Target, a bacterial DUF4327 domain-containing protein: MNQQVIHPLARLQRQVRSLVERKLLKPSDSIWKIALLYGDDWAFLKQELLDYEFTMQDPVSELLLVERWDDEE

Starting binder, a 125-residue nanobody (VHH): QVQLQESGGGLVQAGGSLRLSCAASGHTDIIAAIGWFRQAPGKEREFVGAISLIDGDISYADSVKDRFTISRDNAKNTVYLEMNNLKPEDTAVYYCAARLRLSIDYSPAEKYDYWGQGTQVTVSS

The predicted pose of the binder on its target:
Amino acid sequence: MNQQVIHPLARLQRQVRSLVERKLLKPSDSIWKIALLYGDDWAFLKQELLDYEFTMQDPVSELLLVERWDDEE
Amino acid sequence: QVQLQESGGGLVQAGGSLRLSCAASGHTDIIAAIGWFRQAPGKEREFVGAISLIDGDISYADSVKDRFTISRDNAKNTVYLEMNNLKPEDTAVYYCAARLRLSIDYSPAEKYDYWGQGTQVTVSS
């Protein structure tokens, strides 16, 4: 059985999309609101997002628009 | 405010199959994920697998990922661990646990807020 390593932000994006579909989060909410759901794990995820040049004030909808999480060059 | 009860443990021959259930009651709407852990005598508690109740994502420990399957029944607030091709080294007390926060890695046991009492699985050779 093959394993695929999914980029951490791809996993975050999938979870956030589900939260929006379930109306637990609005697309217009700031990314900072996600921190409340993740607790201690947020420190790592926040740094990943900052490395992709997101800000915590960006709306969730901007996170959902990313089509590829490729940060290796 | 969340109670978890495992069931379905027992004695099974090597190569056999067993399905464990984790029934959640109480304030179950606050649960973000259910994890399965196991502990053999003299060993540390080991992650087996987890399911996100938010997005349905499922993860497994490498040692079981081709033999064990996690599923859920939303109508019964129950998560299942289907164990196939069981081996003597799978012998352990199996626990289900609930956590209230999302994560991209559900394996750290210390992040789980509620634990069941455990159910014994014994695999004879």

Residues are numbered sequentially along each chain, not by an antibody scheme. The site comprises the target's helical residues P8, R11, R14, Q15, S18, L19, R22, L36, L37, D41, F44 and L45, and its loop residues Y38, G39 and D40. The binder's CDR2 lies against the arginine-rich stretch from R11 to R22, while its CDR3 reaches hydrophobic residues and the acidic pair D40 and D41.

However plausible they seem, all structures and binding effects here are computed, not measured. Each step is compared with the reference, the best design up to that point.

## Step 1: position 103

Swapping S to E at position 103 in CDR3 lowers predicted affinity. The serine hydrogen-bonds to the target's D41 and, through its backbone, to Q15. The glutamate variant has no reliable pose, so its contacts are unknown; a longer, acidic side chain may be hard to accommodate near D41 in this design. The starting binder remains the reference.

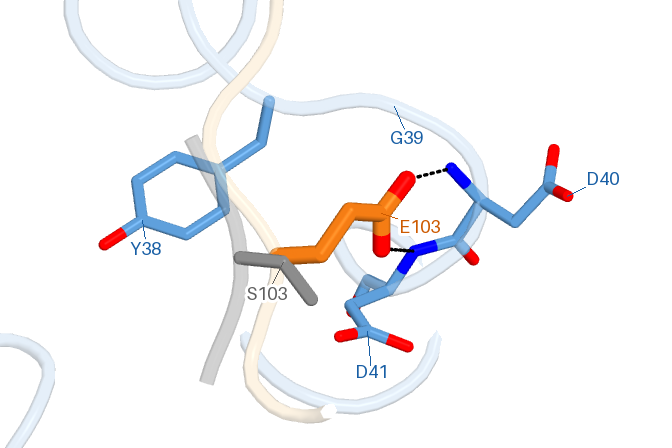
S to E at position 103 near the target's Y38, G39, D40 and D41, with the old side chain gray, the new one orange and target residues blue. Here and below, any dashes link polar atoms that lie close in one sampled model; the text goes by what most predictions agree on, which may be fewer bonds.

## Step 2: positions 99 and 106

With R to W at position 99 and Y to Q at position 106, the binder is predicted to bind worse. In CDR3, R99 only grazes the target's D41, and Y106 hydrogen-bonds to its Q15. The variant cannot be placed with confidence. Either the lost positive charge or the lost tyrosine could matter, and neither swap is kept.

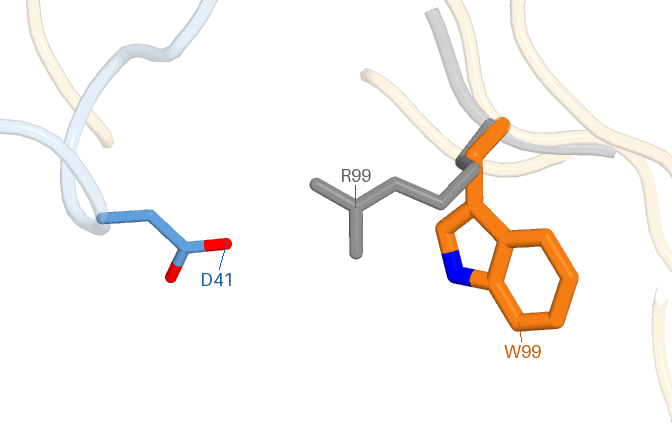
R to W at position 99 near the target's D41, with the variant laid onto the earlier design's pose.

## Step 3: position 103

S to Y at position 103 makes binding less likely, by the model. No dependable pose emerges to show what replaces the serine's bonds to the target's Q15 and D41. A rigid aromatic ring may fit poorly where a small hydroxyl sat. The serine stays.

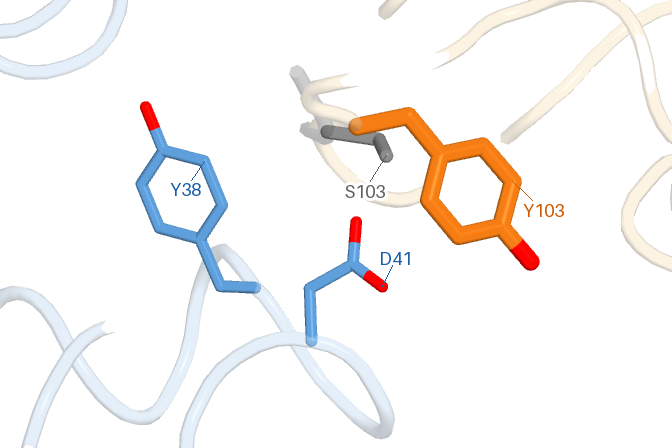
S to Y at position 103, shown with the target's Y38 and D41.

## Step 4: position 52

The swap of S to D at position 52 in CDR2 is computed to be favorable. The serine has no lasting contact, whereas the aspartate forms a salt bridge with the target's R11 and a hydrogen bond to Q15. The binder's D55 also gains a salt bridge with R11, and its D57 packs against that arginine. A short carboxylate appears well matched to this basic surface. The variant becomes the reference.

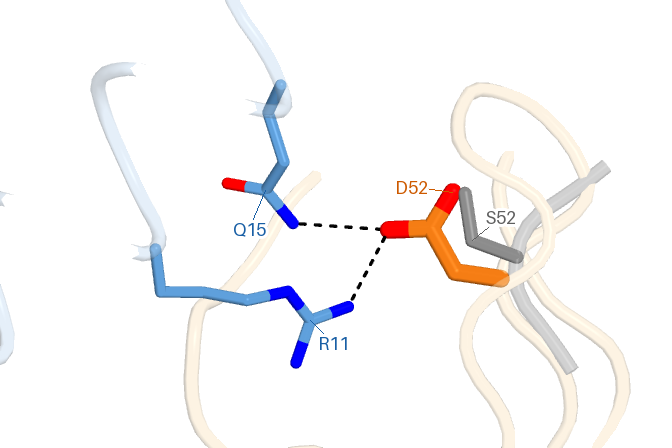
S to D at position 52, shown with the target's R11 and Q15.

## Step 5: positions 55 and 103

Predicted affinity is far lower after D to N at position 55 and S to Q at position 103. The binder's D55 pairs with the target's R11 and R14 and rests against Q15, while S103 bonds to Q15 and D41. A neutral amide at 55 cannot form salt bridges, but the pose is uncertain and the loss cannot be assigned to one swap. Both are dropped.

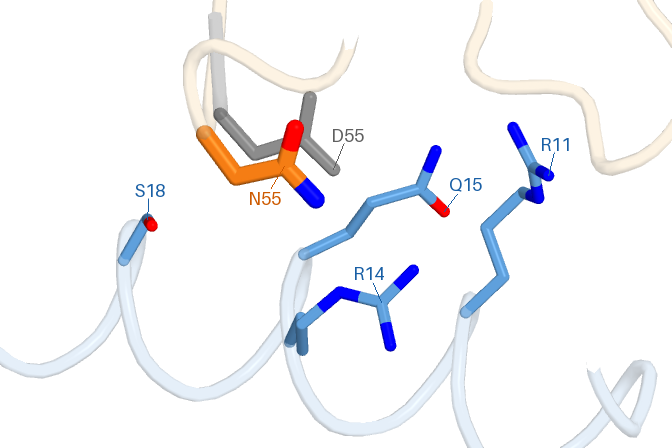
D to N at position 55, shown with the target's R11, R14, Q15 and S18.

## Step 6: position 57

D to N at position 57 in CDR2 gives a binder that is predicted to bind better. The asparagine still packs against the target's R11 but gives up the aspartate's salt bridges with R11 and R14. The binder's D55 also loses its bridge to R14, while I54 gains packing on Q15. These contacts do not readily explain the gain; one possibility is reduced repulsion from the binder's nearby D52 and D55. N57 is carried forward.

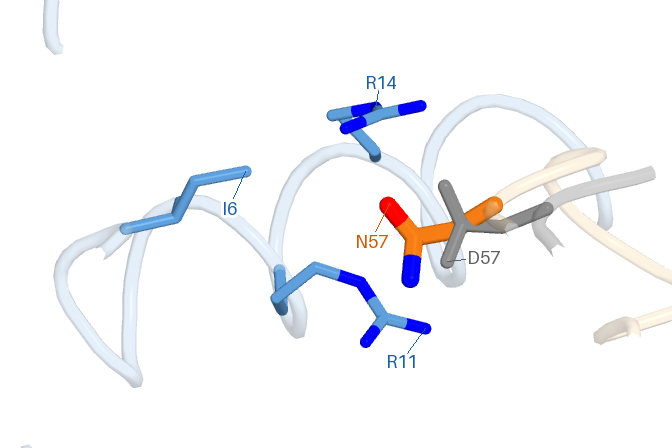
D to N at position 57, shown with the target's I6, R11 and R14.

## Step 7: position 103

On the present reference, S to E at position 103 is computed to be strongly unfavorable. The glutamate keeps the backbone bond to the target's Q15, packs against G39 and D41, and hydrogen-bonds to the backbone of D40 and D41, close to their negative charges.

The binder's R101, L102 and I104 gain hydrogen bonds to the target's Y38, G39 and D41, respectively. However, I104 loses its packing on the target's P8 and F44, and K111 loses its salt bridge with D40. In this setting, those losses and the charge repulsion probably outweigh the new bonds. The reference is unchanged.

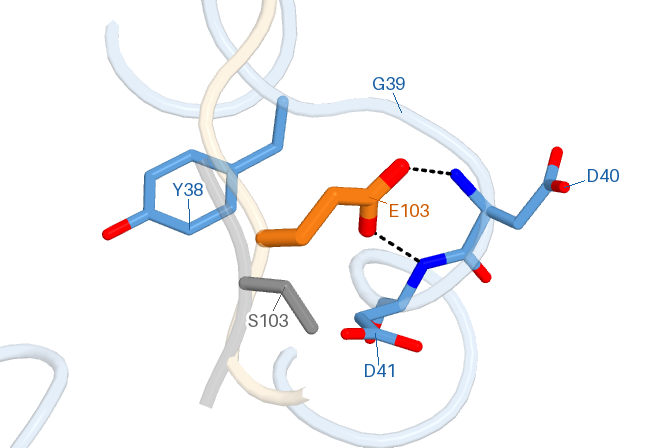
S to E at position 103, shown with the target's Y38, G39, D40 and D41.

## Step 8: position 106

The binder is much less likely to bind, by the model, with Y to F at position 106. The swap removes only a hydroxyl, and either ring makes just marginal contact with the target's R11 and Q15. The contacts therefore leave the large effect unexplained. Y106 is retained.

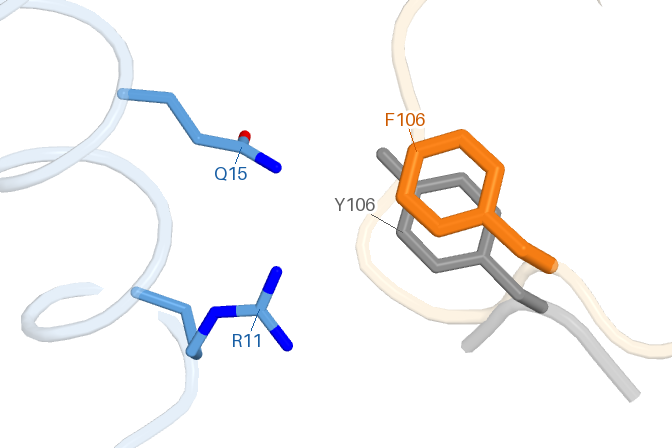
Y to F at position 106, shown with the target's R11 and Q15.

## Step 9: position 103

S to H at position 103 leaves predicted affinity far lower. Histidine can form hydrogen bonds, but no trustworthy pose shows it taking over the serine's bonds to the target's Q15 and D41. As with tyrosine, the ring may be the wrong shape for this space. The swap is discarded.

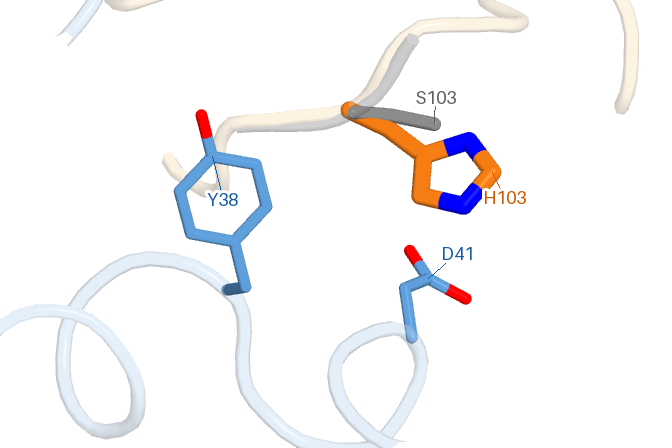
S to H at position 103, shown with the target's Y38 and D41.

## Step 10: positions 59 and 106

Combining S to T at position 59 with Y to N at position 106 yields a variant predicted to bind much worse. Neither residue at 59, in CDR2, holds a steady contact. N106 brushes only the target's R11, where the tyrosine also brushed Q15. The binder's I104 gains a backbone bond to R11, and R101 loses its packing on the target's Y38.

These modest shifts explain little, although step 8 makes the loss of tyrosine a reasonable suspect. Neither swap is kept.

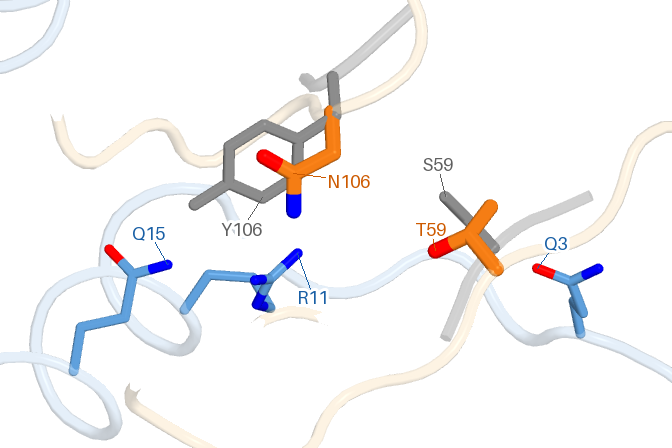
S to T at position 59 and Y to N at position 106, shown with the target's Q3, R11 and Q15.

## Step 11: position 53

L to F at position 53 in CDR2 leaves predicted affinity about the same. The leucine hardly reaches the target's R22, and the phenylalanine hydrogen-bonds to it through the backbone. The ring itself finds no partner, which may be why it brings no advantage. The reference keeps L53.

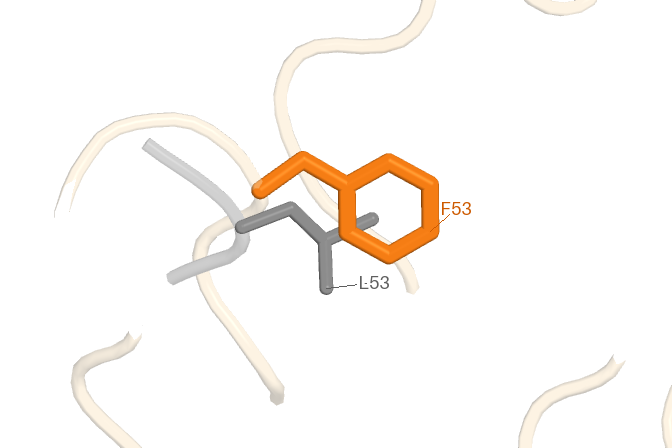
L to F at position 53, with no target residue close enough to be drawn.

## Step 12: position 52

Swapping D to Y at position 52 is computed to be highly unfavorable. The aspartate forms a salt bridge with the target's R11 and a hydrogen bond to Q15; the tyrosine variant has no well-defined pose. Lost charge and added bulk are both plausible causes, in line with step 4. D52 stays.

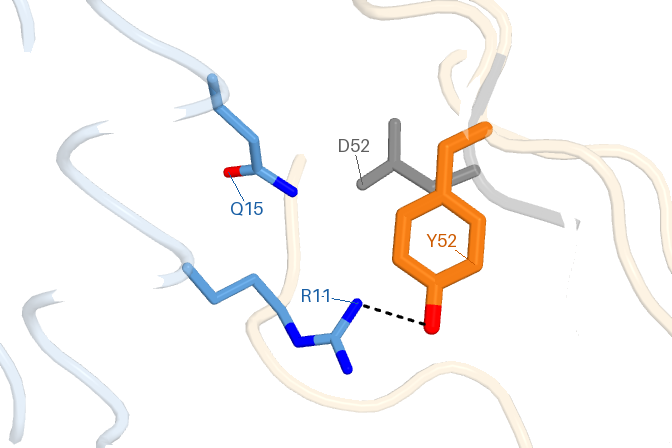
D to Y at position 52, shown with the target's R11 and Q15.

## Step 13: position 57

With N to T at position 57, the binder is about as likely to bind, by the model. Threonine preserves the packing on the target's R11 and adds a hydrogen bond to R14, without an evident net benefit. The position seems to accept either small, neutral polar residue. N57 remains in the reference.

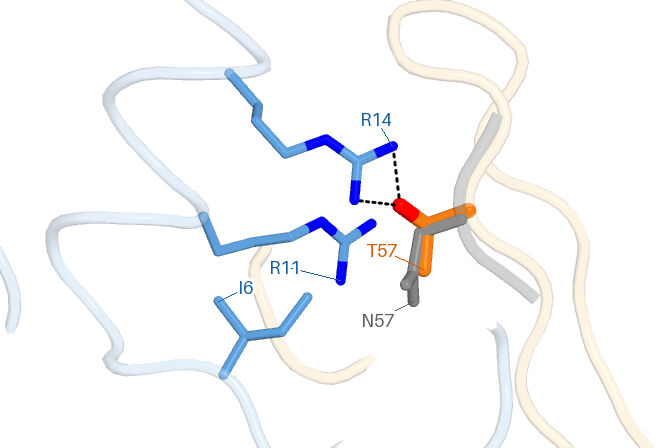
N to T at position 57, shown with the target's I6, R11 and R14.

## Step 14: position 53

L to W at position 53 is computed to be roughly neutral. Like leucine, tryptophan only skims the target's R22. The neighboring binder residue I54 gains packing on the target's S18 but loses its backbone bond to S18 and its packing on Q15. Together with step 11, this suggests that side chain 53 contributes little to the interface. The swap is not adopted.

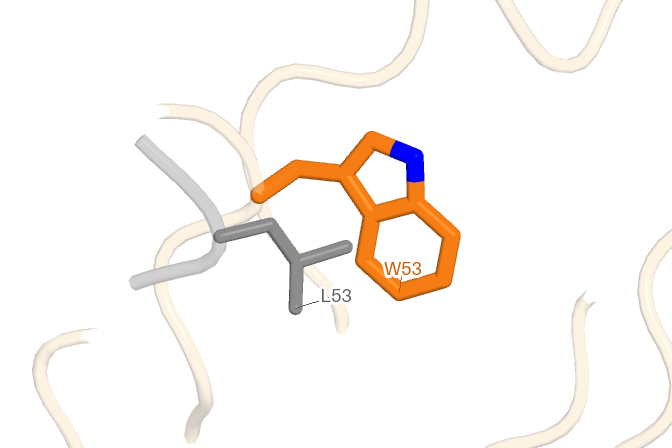
L to W at position 53, with no target residue near enough to appear.

## Step 15: positions 54 and 55

I to D at position 54 and D to Y at position 55 together lower predicted affinity sharply. The binder's I54 packs on the target's Q15 and L19 and has a backbone bond to S18, while D55 pairs with R11 and lies against R14 and Q15. The variant's pose is unreliable. Placing a charge near L19 or removing one near R11 could be responsible. Both swaps are dropped.

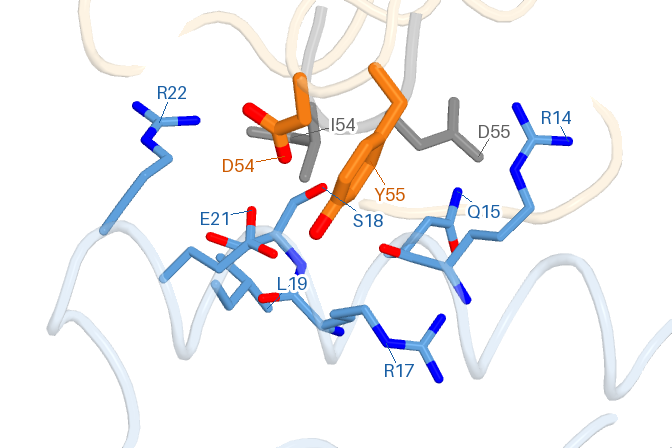
I to D at position 54 and D to Y at position 55, laid onto the earlier design's pose near the target's R14, Q15, S18, L19 and R22.

## Step 16: position 54

After I to N at position 54, predicted affinity is higher. The asparagine keeps the isoleucine's packing on the target's L19 and its backbone bond to S18. In place of packing on Q15, it hydrogen-bonds to that residue's backbone and to S18 and R22.

The binder's D55 loses packing on Q15 but regains its salt bridge with R14, and L102 packs on L19. A neutral amide probably suits this partly polar spot because it can both donate and accept hydrogen bonds. The variant becomes the reference.

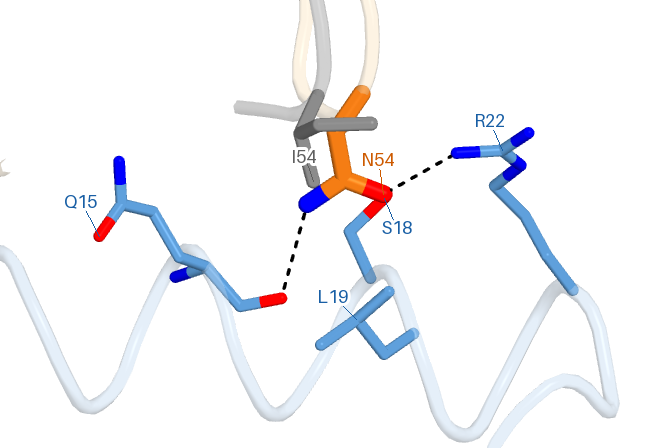
I to N at position 54, shown with the target's Q15, S18, L19 and R22.

## Step 17: positions 53 and 55

The variant with L to A at position 53 and D to L at position 55 is predicted to bind far worse. The binder's L53 has only a glancing contact with the target's R22, whereas D55 forms salt bridges with R11 and R14, and also packs on and backbone-bonds to R14. No convincing pose is found. Losing the carboxylate is the likelier cause, though the swaps are not separated. Neither is kept.

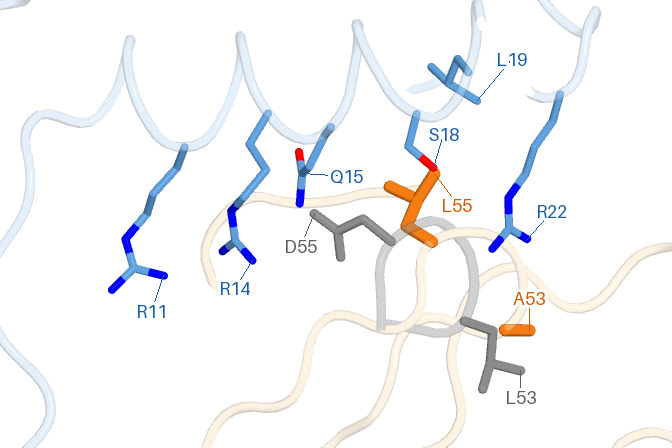
L to A at position 53 and D to L at position 55, shown with the target's R11, R14, Q15, S18, L19 and R22.

## Step 18: positions 32 and 103

A to F at position 32 with S to E at position 103 makes binding more likely, by the model. In CDR1, the alanine has no stable contact, while the phenylalanine lightly touches the target's L19, R22 and L37. E103 keeps the backbone bond to Q15, packs on G39, D40 and D41, and bonds to the backbone of both aspartates, still close to their charges.

The binder's R99 moves its salt bridge from D41 to D40, and L102 and I104 gain backbone bonds to G39 and D41, respectively. Unlike in step 7, I104 remains packed on the target's P8 and F44, which may let the new bonds pay off. F32, the N54 acquired since then, or both could account for the difference, so neither new swap can be credited alone. Both are kept.

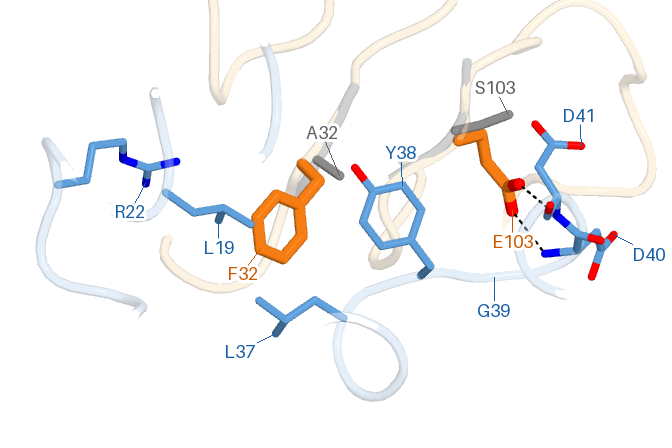
A to F at position 32 and S to E at position 103, shown with the target's L19, R22, L37, Y38, G39, D40 and D41.

## The final design

The best design is that of step 18: QVQLQESGGGLVQAGGSLRLSCAASGHTDIIFAIGWFRQAPGKEREFVGAIDLNDGNISYADSVKDRFTISRDNAKNTVYLEMNNLKPEDTAVYYCAARLRLEIDYSPAEKYDYWGQGTQVTVSS

It differs from the start in carrying F32, D52, N54, N57 and E103. It is predicted to bind far better, and its interface is modelled with confidence.

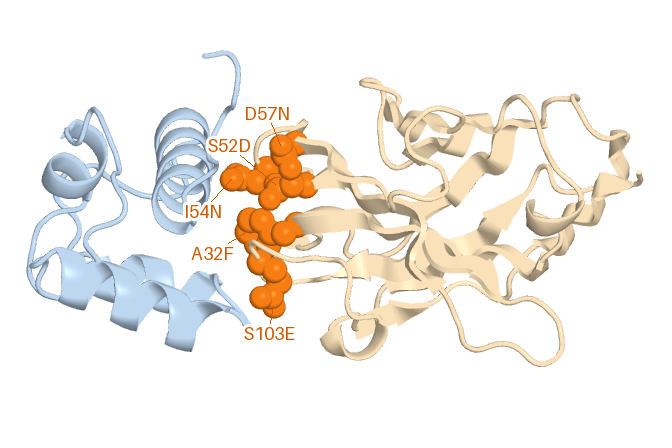
The whole final complex, with the target pale blue, the binder pale orange and side chains that differ from the start as orange spheres.

## What the predictions favor

Against the target's basic helix, the predictions favor selectively placed negative charge in CDR2. The binder's D52 pairs with R11 and bonds to Q15, and D55 pairs with R11 and R14. Every variant lacking D55 is predicted to bind far worse, though each carries another swap. Position 57 does better with a neutral polar residue, N or T, than with a further aspartate. Position 54 favors an amide that can bond along the target's Q15 to R22 stretch, while larger rings at 53 add nothing.

In CDR3, the modelled interface rests on hydrophobic side chains and backbone hydrogen bonds. The binder's L102 packs on the target's L19 and Y38, I104 on P8, F44 and L45, and R101 on Y38 and G39. The binder's R99 and K111 supply positive charge opposite D40 and D41. None of these positions is varied alone, so their roles are inferred from contacts.

Position 103 depends on context: serine is preferred in the earlier designs, and glutamate is favored only in the design that also has F32 and N54. The predictions argue against rings at 103, tyrosine at 52, removing the charge at 55, and replacing Y106, even though its direct contacts are slight.